Q: The target is a YD repeat-containing protein from Haladaptatus, possibly a single domain of it. The binder is an antibody Fv, numbered sequentially along each chain.

Target: MPHRDSDYTPLSPMATEALTHLRTRFGSSESFTYEQAGRVLREHDIESVLVDDLLETLLLRGYLYEVGDNLRITD

Starting design: VH: QVQLQESGPGLVKPSQTLSLTCTVSAYSIRRVYAWNWIRQHPGKGLEWIGYILTRGTINYNPSLKSRVTISRDTSKNQFSLKLSSVTAADTAVYYCARQYSTDGFDSWGQGTTLTVSS VL: DIQMTQSPSSLSASVGDRVTITCRASQNIGSYLAWYQQKPGKVPKPLIYSASNLRSGVPSRFSGSGSGTDFTLTISSLQPEDVATYFCHQLYSDSYTFGAGTKLELK

Structure prediction before any mutation:
């Protein structure tokens, strides 16, 4: 079942942008590293200094989750 | 397994800055946690103060934001709270707590009482 | 801020009773709600996360339900050690708020 908008925690515009870029590049079942995620964000002109903060925010707010040393996008 | 311990002065005079430290037992730093401060006023409920994430992202309760600083010393597995310009209204038990994702607080420290008194 | 309203503020019940405590959010918070138990003089203890998921080591007589705005903590058969104050906590917004607590006592 698709998630409804009210079932998702709110994100800042920058965090929403970051999530969109990750969703565009990676499939919902695909594992990727922090470095791969950071590269995607930097390729979309997100400043390097913000990359770790945005990934931490997406993890804390439940949009990403960890599998071993890797990340996946939450459906 | 994870253990958190608050430390601080116990008594602070009005207008001074409260400074508390939470020491965290060893754990893997690969997982992202939020490290929270919460307080409980005498005979009353819980008030969230703010958090710092494993890699440094900070968020504060808007009602306290102008007086609060949270920081982290990764070399000592510690995170700290400073609350400036304290008044009697800041008297409370202060807790630190760990949070994973949106799951709430899964580990709490013992709490440390801070009294603001002349 | 999202207000969390707990009901009742206090109650008395007998050993073996089914106890129900409610928490209502001022807006839809999905399932981003936790419950805590705090015994007198003790630190809050985690009971439930994500509205309905029981924390490890919590007795199975505790359960949580609800989503959106209305949430319930249930103790199916009250035991003497369940005397405590119970708090709900929303993690939907970046400004966390707690209910005022429900004090549970034995008759």
């Amino acid at each position: 079942m698709p998630h409804r908008d009210s079932d998702y925690t709110p994100l800042s515009p920058m965090a929403t942008e970051a999530l969109t870029h990750l969703r565009t590049r990676f499939g919902s079942s695909e594992s990727f590293t922090y470095e791969q995620a950071g590269r995607v964000l930097r390729e979309h002109d997100i400043e390097s200094v913000l990359v770790d903060d945005l990934l931490e925010t997406l993890l804390l707010r439940g949009y990403l989750y960890e599998v071993g040393d890797n990340l996946r996008i939450t459906d | 397994q994870v253990q958190l311990q608050e430390s601080g002065p116990g008594l602070v005079k009005p207008s001074q800055t409260l400074s508390l430290t939470c020491t965290v037992s060893a754990y893997s730093i690969r997982r992202v946690y939020a490290w929270n401060w919460i307080r409980q006023h005498p005979g009353k409920g819980l008030e969230w103060i703010g958090y710092i994430l494993t890699r440094g992202t900070i968020n504060y309760n808007p009602s306290l934001k102008s007086r609060v600083t949270i920081s982290r010393d990764t070399s000592k597995n510690q995170f700290s709270l400073k609350l400036s310009s304290v008044t009697a209204a800041d008297t409370a038990v202060y807790y630190c707590a760990r949070q994973y994702s949106t799951d709430g607080f899964d580990s709490w420290g013992q709490g440390t009482t801070l009294t603001v008194s002349s | 801020d999202i207000q969390m309203t707990q009901s009742p503020s206090s109650l008395s019940a007998s050993v073996g009773d089914r106890v129900t405590i409610t928490c209502r959010a001022s807006q839809n918070i999905g399932s981003y709600l936790a419950w805590y138990q705090q015994k007198p003089g003790k630190v809050p203890k985690p009971l439930i996360y994500s509205a309905s998921n029981l924390r490890s080591g919590v007795p199975s007589r505790f359960s949580g339900s609800g989503s959106g705005t209305d949430f319930t903590l249930t103790i199916s058969s009250l035991q003497p050690e369940d005397v405590a104050t119970y708090f709900c906590h929303q993690l939907y917004s970046d400004s966390y708020t707690f209910g005022a607590g429900t004090k549970l006592e034995l008759k």

What is the site like?

A: It centers on a target helix bearing acidic Asp52, Asp53 and Glu56, hydrophobic Leu59 and Leu60, and basic Arg61. The heavy chain covers this helix and reaches the target's Glu66 and Asp69, while the light chain meets Arg61 and the stretch from Ser6 to Pro10. All structures and binding effects here are computed, and none has been tested experimentally.

Q: What does light-chain Y92R, in CDR-L3, do?

A: Predicted affinity falls sharply. The tyrosine rests against target Thr9 and Pro10, and its backbone hydrogen-bonds to target Arg61. The variant has no reliable pose, perhaps because arginine trades a flat ring for a positive charge near Arg61.

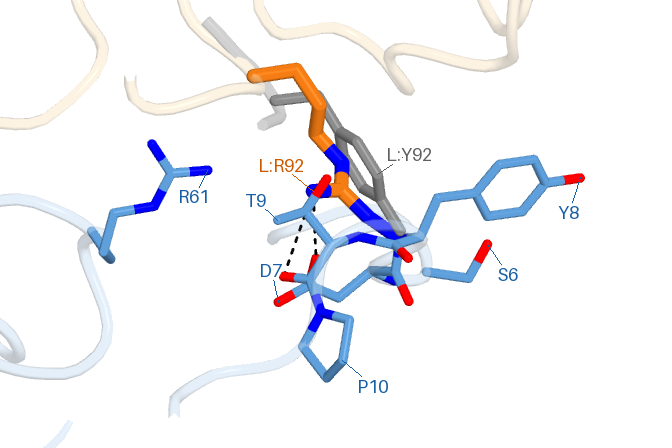
Light-chain Y92R near target Thr9, Pro10 and Arg61, with the old side chain gray, the new one orange and the target blue. Only one of the repeated predictions is pictured each time, with dashes for its possible hydrogen bonds; the text follows the consensus of the predictions, so the two can differ.

Q: And heavy-chain R31K/V32Y, in CDR-H1?

A: The pair is predicted to boost binding greatly and becomes the incumbent, the best design so far. Heavy-chain Val32 touches target Glu56 and Leu59, whereas tyrosine spans target Tyr34, Leu59, Glu66 and Leu71. Heavy-chain Arg31 only leans on Glu66, whereas lysine forms a salt bridge with target Asp69. Both new residues make backbone hydrogen bonds to Glu66. The ring plausibly fills a partly hydrophobic patch, though the substitutions share the credit.

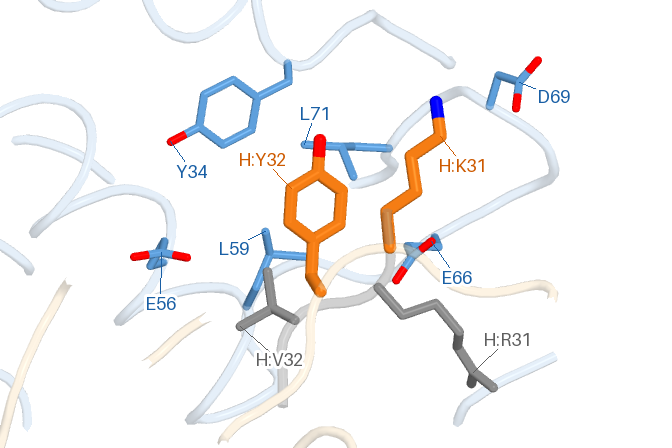
Heavy-chain R31K/V32Y with target Tyr34, Leu59, Glu66, Asp69 and Leu71.

Q: What about heavy-chain R30W/Y100R, in CDR-H1 and CDR-H3?

A: It is predicted to destabilize the complex. Heavy-chain Arg30 lies against target Glu66, but tryptophan finds no lasting contact, and position 100 only grazes Glu66 with either residue. Heavy-chain Lys31 and Tyr32 lose their backbone bonds to Glu66, suggesting a loosened CDR-H1.

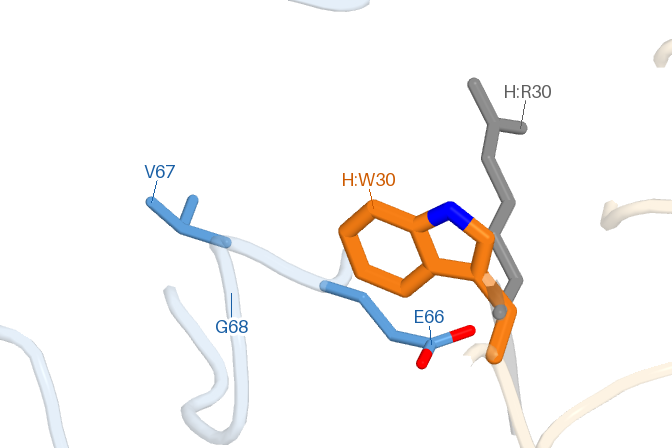
Heavy-chain R30W near target Glu66, Val67 and Gly68.

Q: How does heavy-chain Q99W, in CDR-H3, fare?

A: Predicted affinity falls steeply. The glutamine just brushes target Leu60, and the variant cannot be placed with confidence. There may be no room for so large a ring.

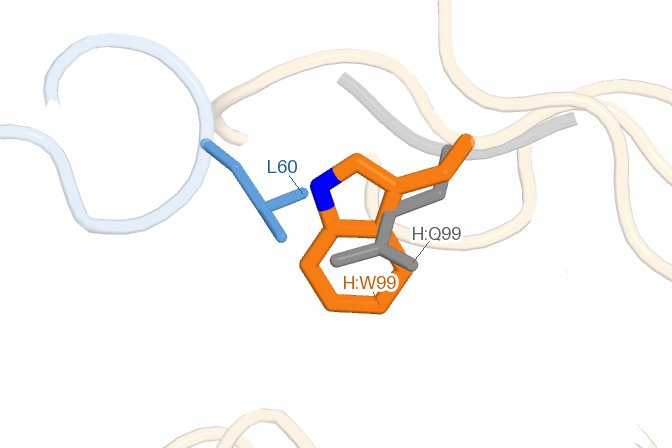
Heavy-chain Q99W overlaid on the earlier pose, beside target Leu60.

Q: Light-chain G30R, in CDR-L1?

A: It is predicted to diminish binding severely. The glycine skims target Asp5 and Asp7, which might seem to invite a positive charge, yet no dependable pose emerges. The loop may need glycine's small size or flexibility.

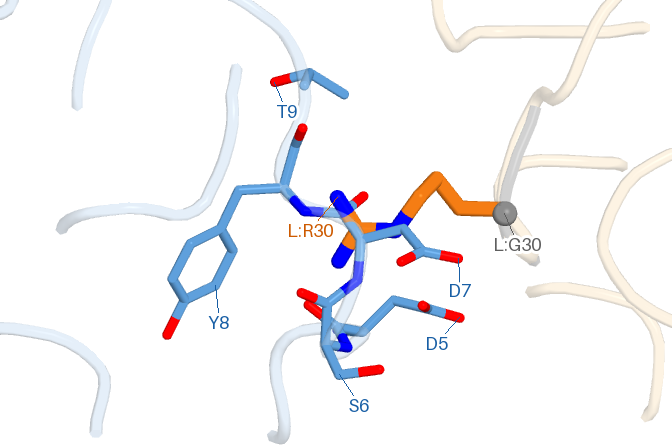
Light-chain G30R overlaid on the earlier pose, along target Asp5 to Thr9.

Q: What happens with heavy-chain R30S?

A: The complex is predicted to be strongly destabilized. Serine gives up arginine's contact with target Glu66, and the neighboring backbone bonds to Glu66 vanish, as they do in the tryptophan variant. The salt bridge from heavy-chain Arg55 to target Asp52 also goes. Arginine probably helps seat CDR-H1 on this acidic edge.

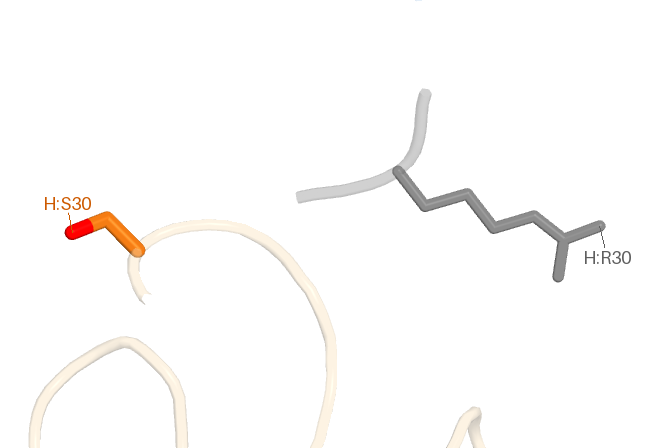
Heavy-chain R30S, with the old binder overlaid on the new pose and no target residue near enough to draw.

Q: And heavy-chain Y32R/R55Y, in CDR-H1 and CDR-H2?

A: Predicted affinity falls. Heavy-chain Arg32 hydrogen-bonds to target Tyr34 but abandons Leu59, Glu66 and Leu71. Heavy-chain Tyr55 lies against target Asp52 and Asp53, without arginine's salt bridge to Asp52. Either loss could be responsible.

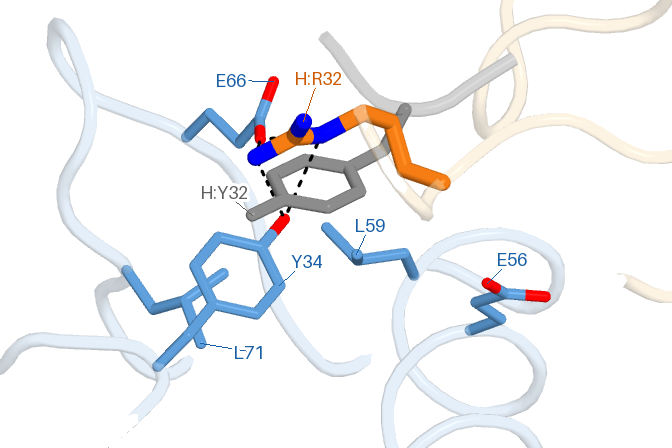
Heavy-chain Y32R with target Tyr34, Leu59, Glu66 and Leu71.

Q: What comes of heavy-chain G56D/S101M, in CDR-H2 and CDR-H3?

A: They are predicted to diminish binding greatly. Methionine gains packing on target Gly62 and Tyr65, where serine hardly engages the target. Aspartate, however, loses glycine's backbone bond to target Glu56 and brings a negative charge toward an acidic helix, which may outweigh that gain.

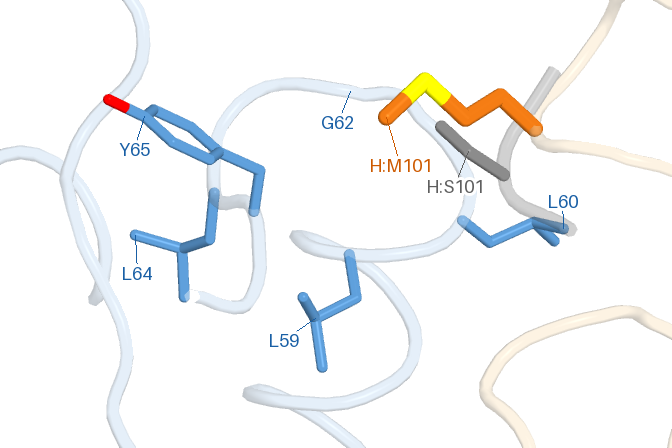
Heavy-chain S101M near target Leu60, Gly62 and Tyr65.

Q: Heavy-chain Y32G with light-chain Y32F?

A: A large fall in affinity is predicted. The heavy-chain glycine leaves the tyrosine's patch empty, barely reaching target Leu59 and Leu60. The light-chain phenylalanine, in CDR-L1, still packs along target Asp7 to Thr9 but lacks tyrosine's hydrogen bond to target Arg4. The missing ring seems the likelier cause, though neither change is isolated.

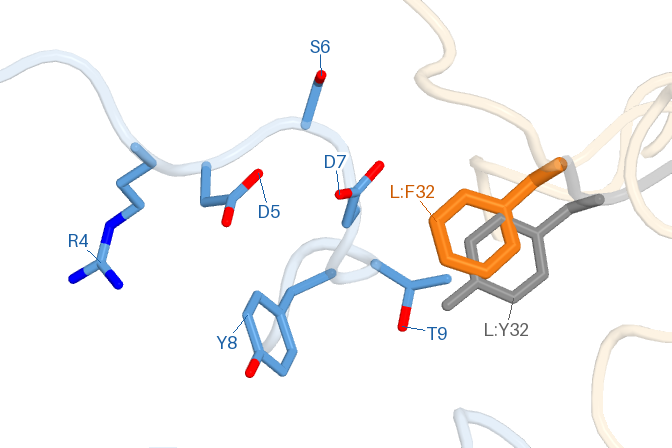
Light-chain Y32F with target Arg4, Asp7, Tyr8 and Thr9.

Q: How about light-chain L91R/D94W, both in CDR-L3?

A: This is predicted to destabilize the complex severely, leaving no trustworthy pose. Light-chain Leu91 sits at the fringe of target Thr9 and Arg61, and light-chain Asp94 forms a salt bridge with Arg61. Removing that acid while adding a base probably suits Arg61 poorly.

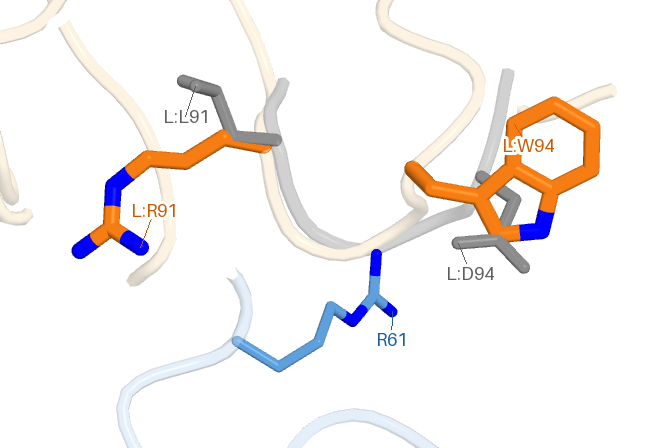
Light-chain L91R/D94W overlaid on the earlier pose, beside target Arg61.

Q: What does heavy-chain T102S, in CDR-H3, do?

A: Predicted affinity drops sharply. The threonine packs against target Arg61, and with serine the pose becomes uncertain. Losing a methyl group may loosen that fit, but the contacts hardly explain so large an effect.

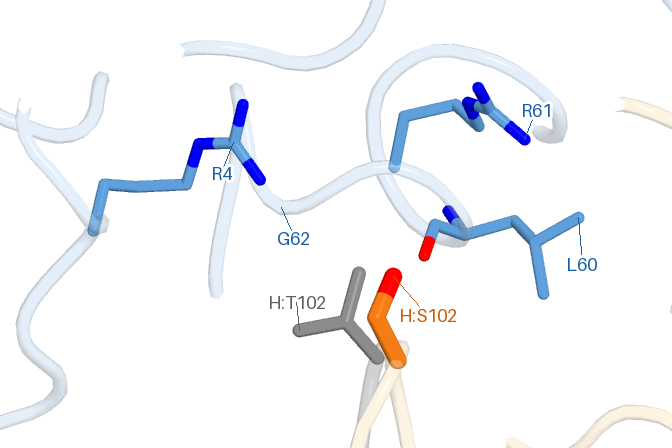
Heavy-chain T102S overlaid on the earlier pose, near target Leu60, Arg61 and Gly62.

Q: And heavy-chain I29K with light-chain D94E?

A: Predicted affinity rises, making this the incumbent. Heavy-chain position 29, in CDR-H1, has no persistent target contact before or after. Light-chain Glu94 keeps the negative charge and packs against target Arg61, though aspartate's salt bridge is absent from this model. The longer side chain may fit better, but the contacts don't settle which substitution helps.

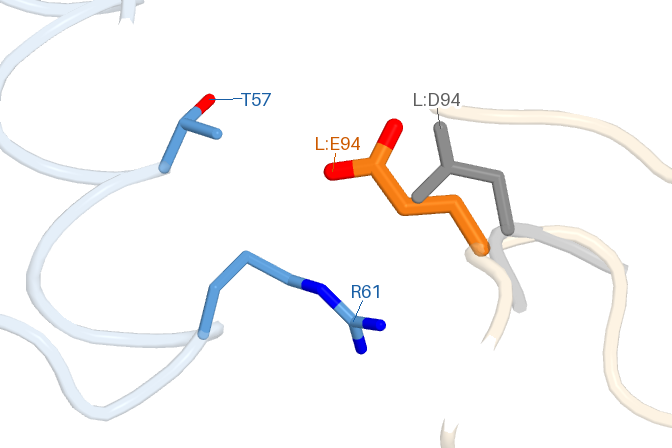
Light-chain D94E with target Thr57 and Arg61.

Q: Heavy-chain T54N, in CDR-H2?

A: It is predicted to diminish binding greatly. Threonine's backbone hydrogen-bonds to target Glu56, while asparagine scarcely reaches it, and heavy-chain Gly56 loses its own bond there. The branched threonine may hold the loop in shape around that glutamate.

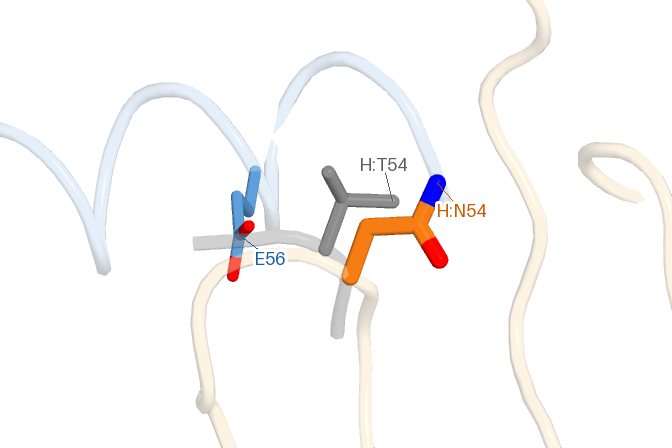
Heavy-chain T54N beside target Glu56.

Q: What about heavy-chain K31R/Y32V, which restores the starting residues?

A: It is predicted to destabilize the complex. Both positions keep their backbone bonds to target Glu66, but arginine loses lysine's salt bridge to target Asp69, and valine covers only target Glu56 and Leu59. This suggests that the side chains matter beyond those backbone bonds.

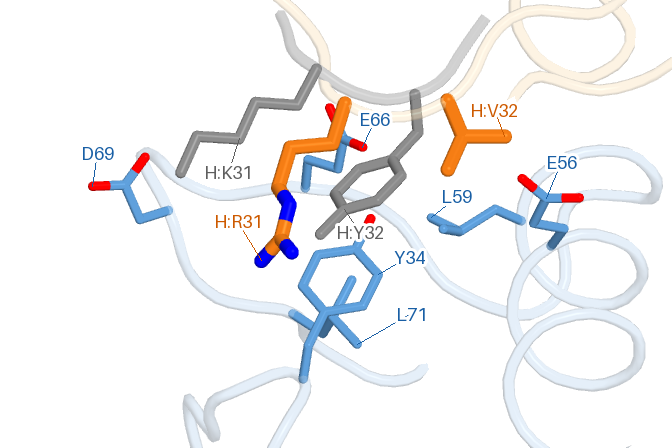
Heavy-chain K31R/Y32V with target Tyr34, Glu56, Leu59, Glu66 and Asp69.

Q: How does heavy-chain G56N with light-chain Y92V fare?

A: Predicted affinity falls a long way. The pose shifts, asparagine loses glycine's backbone bond to target Glu56, and valine meets target Tyr8 in place of Thr9, Pro10 and Arg61. Since asparagine and valine are neutral, charge alone seems unlikely to explain the sensitivity of these positions, though their effects here are entangled.

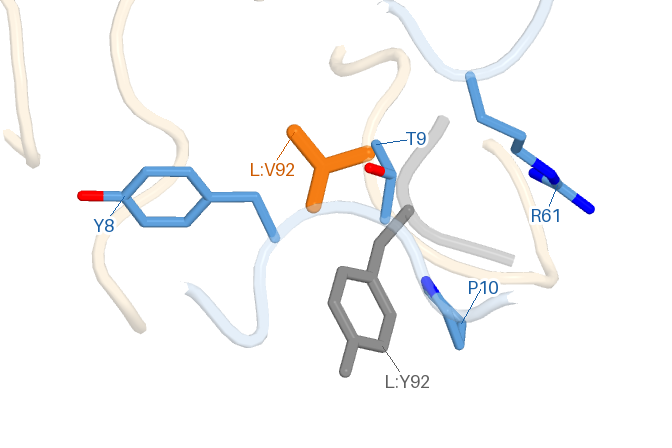
Light-chain Y92V with target Tyr8, Thr9, Pro10 and Arg61.

Q: And heavy-chain Y32D?

A: The substitution is predicted to destabilize the complex strongly. Aspartate still touches target Leu59, but gives up Tyr34 and Leu71 and puts a like charge close to target Glu66. Lost packing and repulsion probably both contribute.

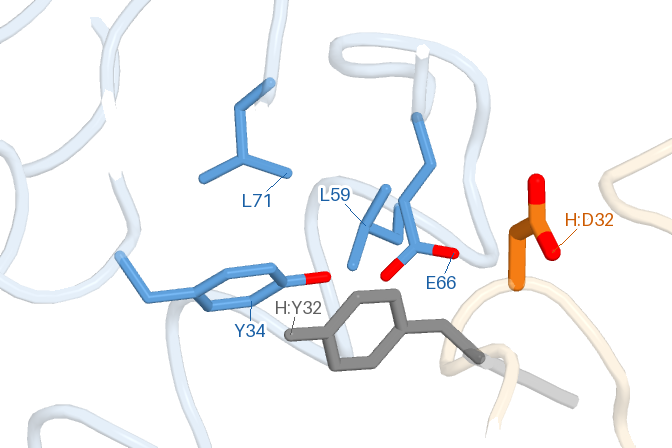
Heavy-chain Y32D with target Tyr34, Leu59, Glu66 and Leu71.

Q: What happens with heavy-chain K29L/Y32G?

A: Binding is predicted to diminish greatly. Position 29 stays out of steady contact, and glycine again vacates the patch around target Tyr34, Leu59 and Leu71. A new salt bridge from heavy-chain Arg30 to target Glu66 apparently cannot compensate.

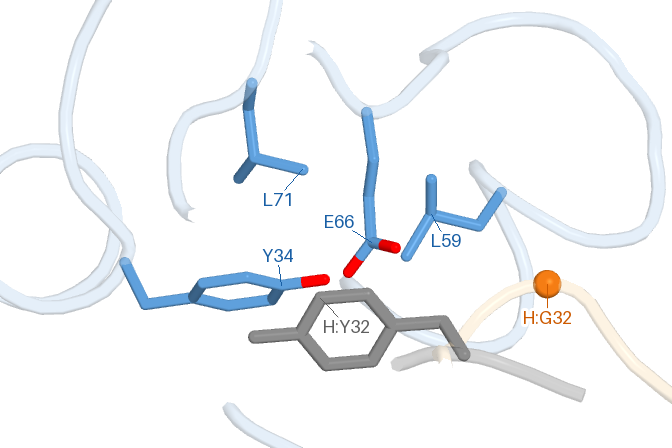
Heavy-chain Y32G with target Tyr34, Leu59, Glu66 and Leu71.

Q: And heavy-chain L53M, in CDR-H2?

A: It is predicted to stabilize the complex and becomes the incumbent. Like leucine, methionine packs against target Glu56 and Leu60. Its flexibility may let the rest settle closer: heavy-chain Ala34 now meets Leu60, heavy-chain Arg55 packs against target Asp52, and heavy-chain Tyr100 hydrogen-bonds to target Glu66.

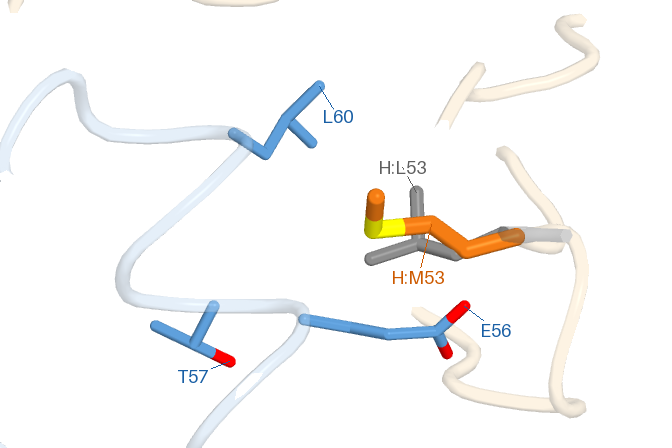
Heavy-chain L53M with target Glu56, Thr57 and Leu60.

Q: Which design is best overall?

A: This incumbent, carrying heavy-chain I29K/R31K/V32Y/L53M and light-chain D94E. Its predicted affinity is far above the starting design's, and its interface is confidently modeled. Light-chain Glu94 now shows a salt bridge to target Arg61, while the one from heavy-chain Lys31 to target Asp69 is absent.

Final design: VH: QVQLQESGPGLVKPSQTLSLTCTVSAYSKRKYYAWNWIRQHPGKGLEWIGYIMTRGTINYNPSLKSRVTISRDTSKNQFSLKLSSVTAADTAVYYCARQYSTDGFDSWGQGTTLTVSS VL: DIQMTQSPSSLSASVGDRVTITCRASQNIGSYLAWYQQKPGKVPKPLIYSASNLRSGVPSRFSGSGSGTDFTLTISSLQPEDVATYFCHQLYSESYTFGAGTKLELK

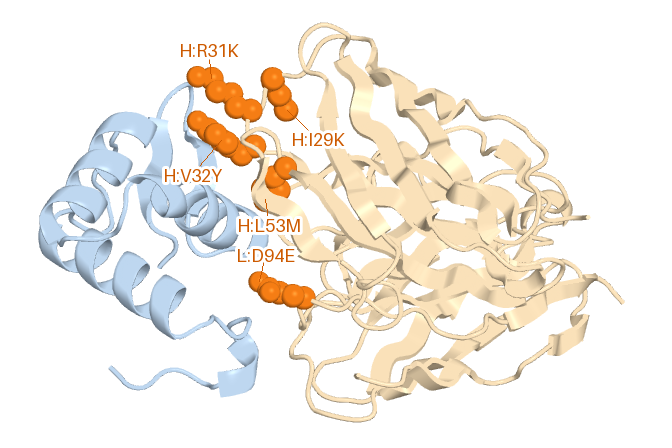
The final complex, with the target pale blue, the binder pale orange and side chains that differ from the start as orange spheres.

Q: What does this target want from a binder?

A: The predictions favor an aromatic ring at heavy-chain 32, lying across target Tyr34 and Leu59, with heavy-chain Arg30 and Lys31 beside target Glu66. On the helix they favor a flexible hydrophobic methionine at heavy-chain 53 against target Leu60, heavy-chain Thr54 and Gly56 around target Glu56, and heavy-chain Arg55 paired with target Asp52. Target Arg61 is best met by heavy-chain Thr102 and an acid at light-chain 94, with light-chain Tyr92 covering target Thr9 and Pro10. The preferences at heavy-chain 31, 55 and 56 and light-chain 94 rest only on combined substitutions.

The predictions disfavor small or charged residues at heavy-chain 32, acids facing target Glu56 or Glu66, added bases near target Arg61, and bulky replacements for heavy-chain Gln99 or light-chain Gly30.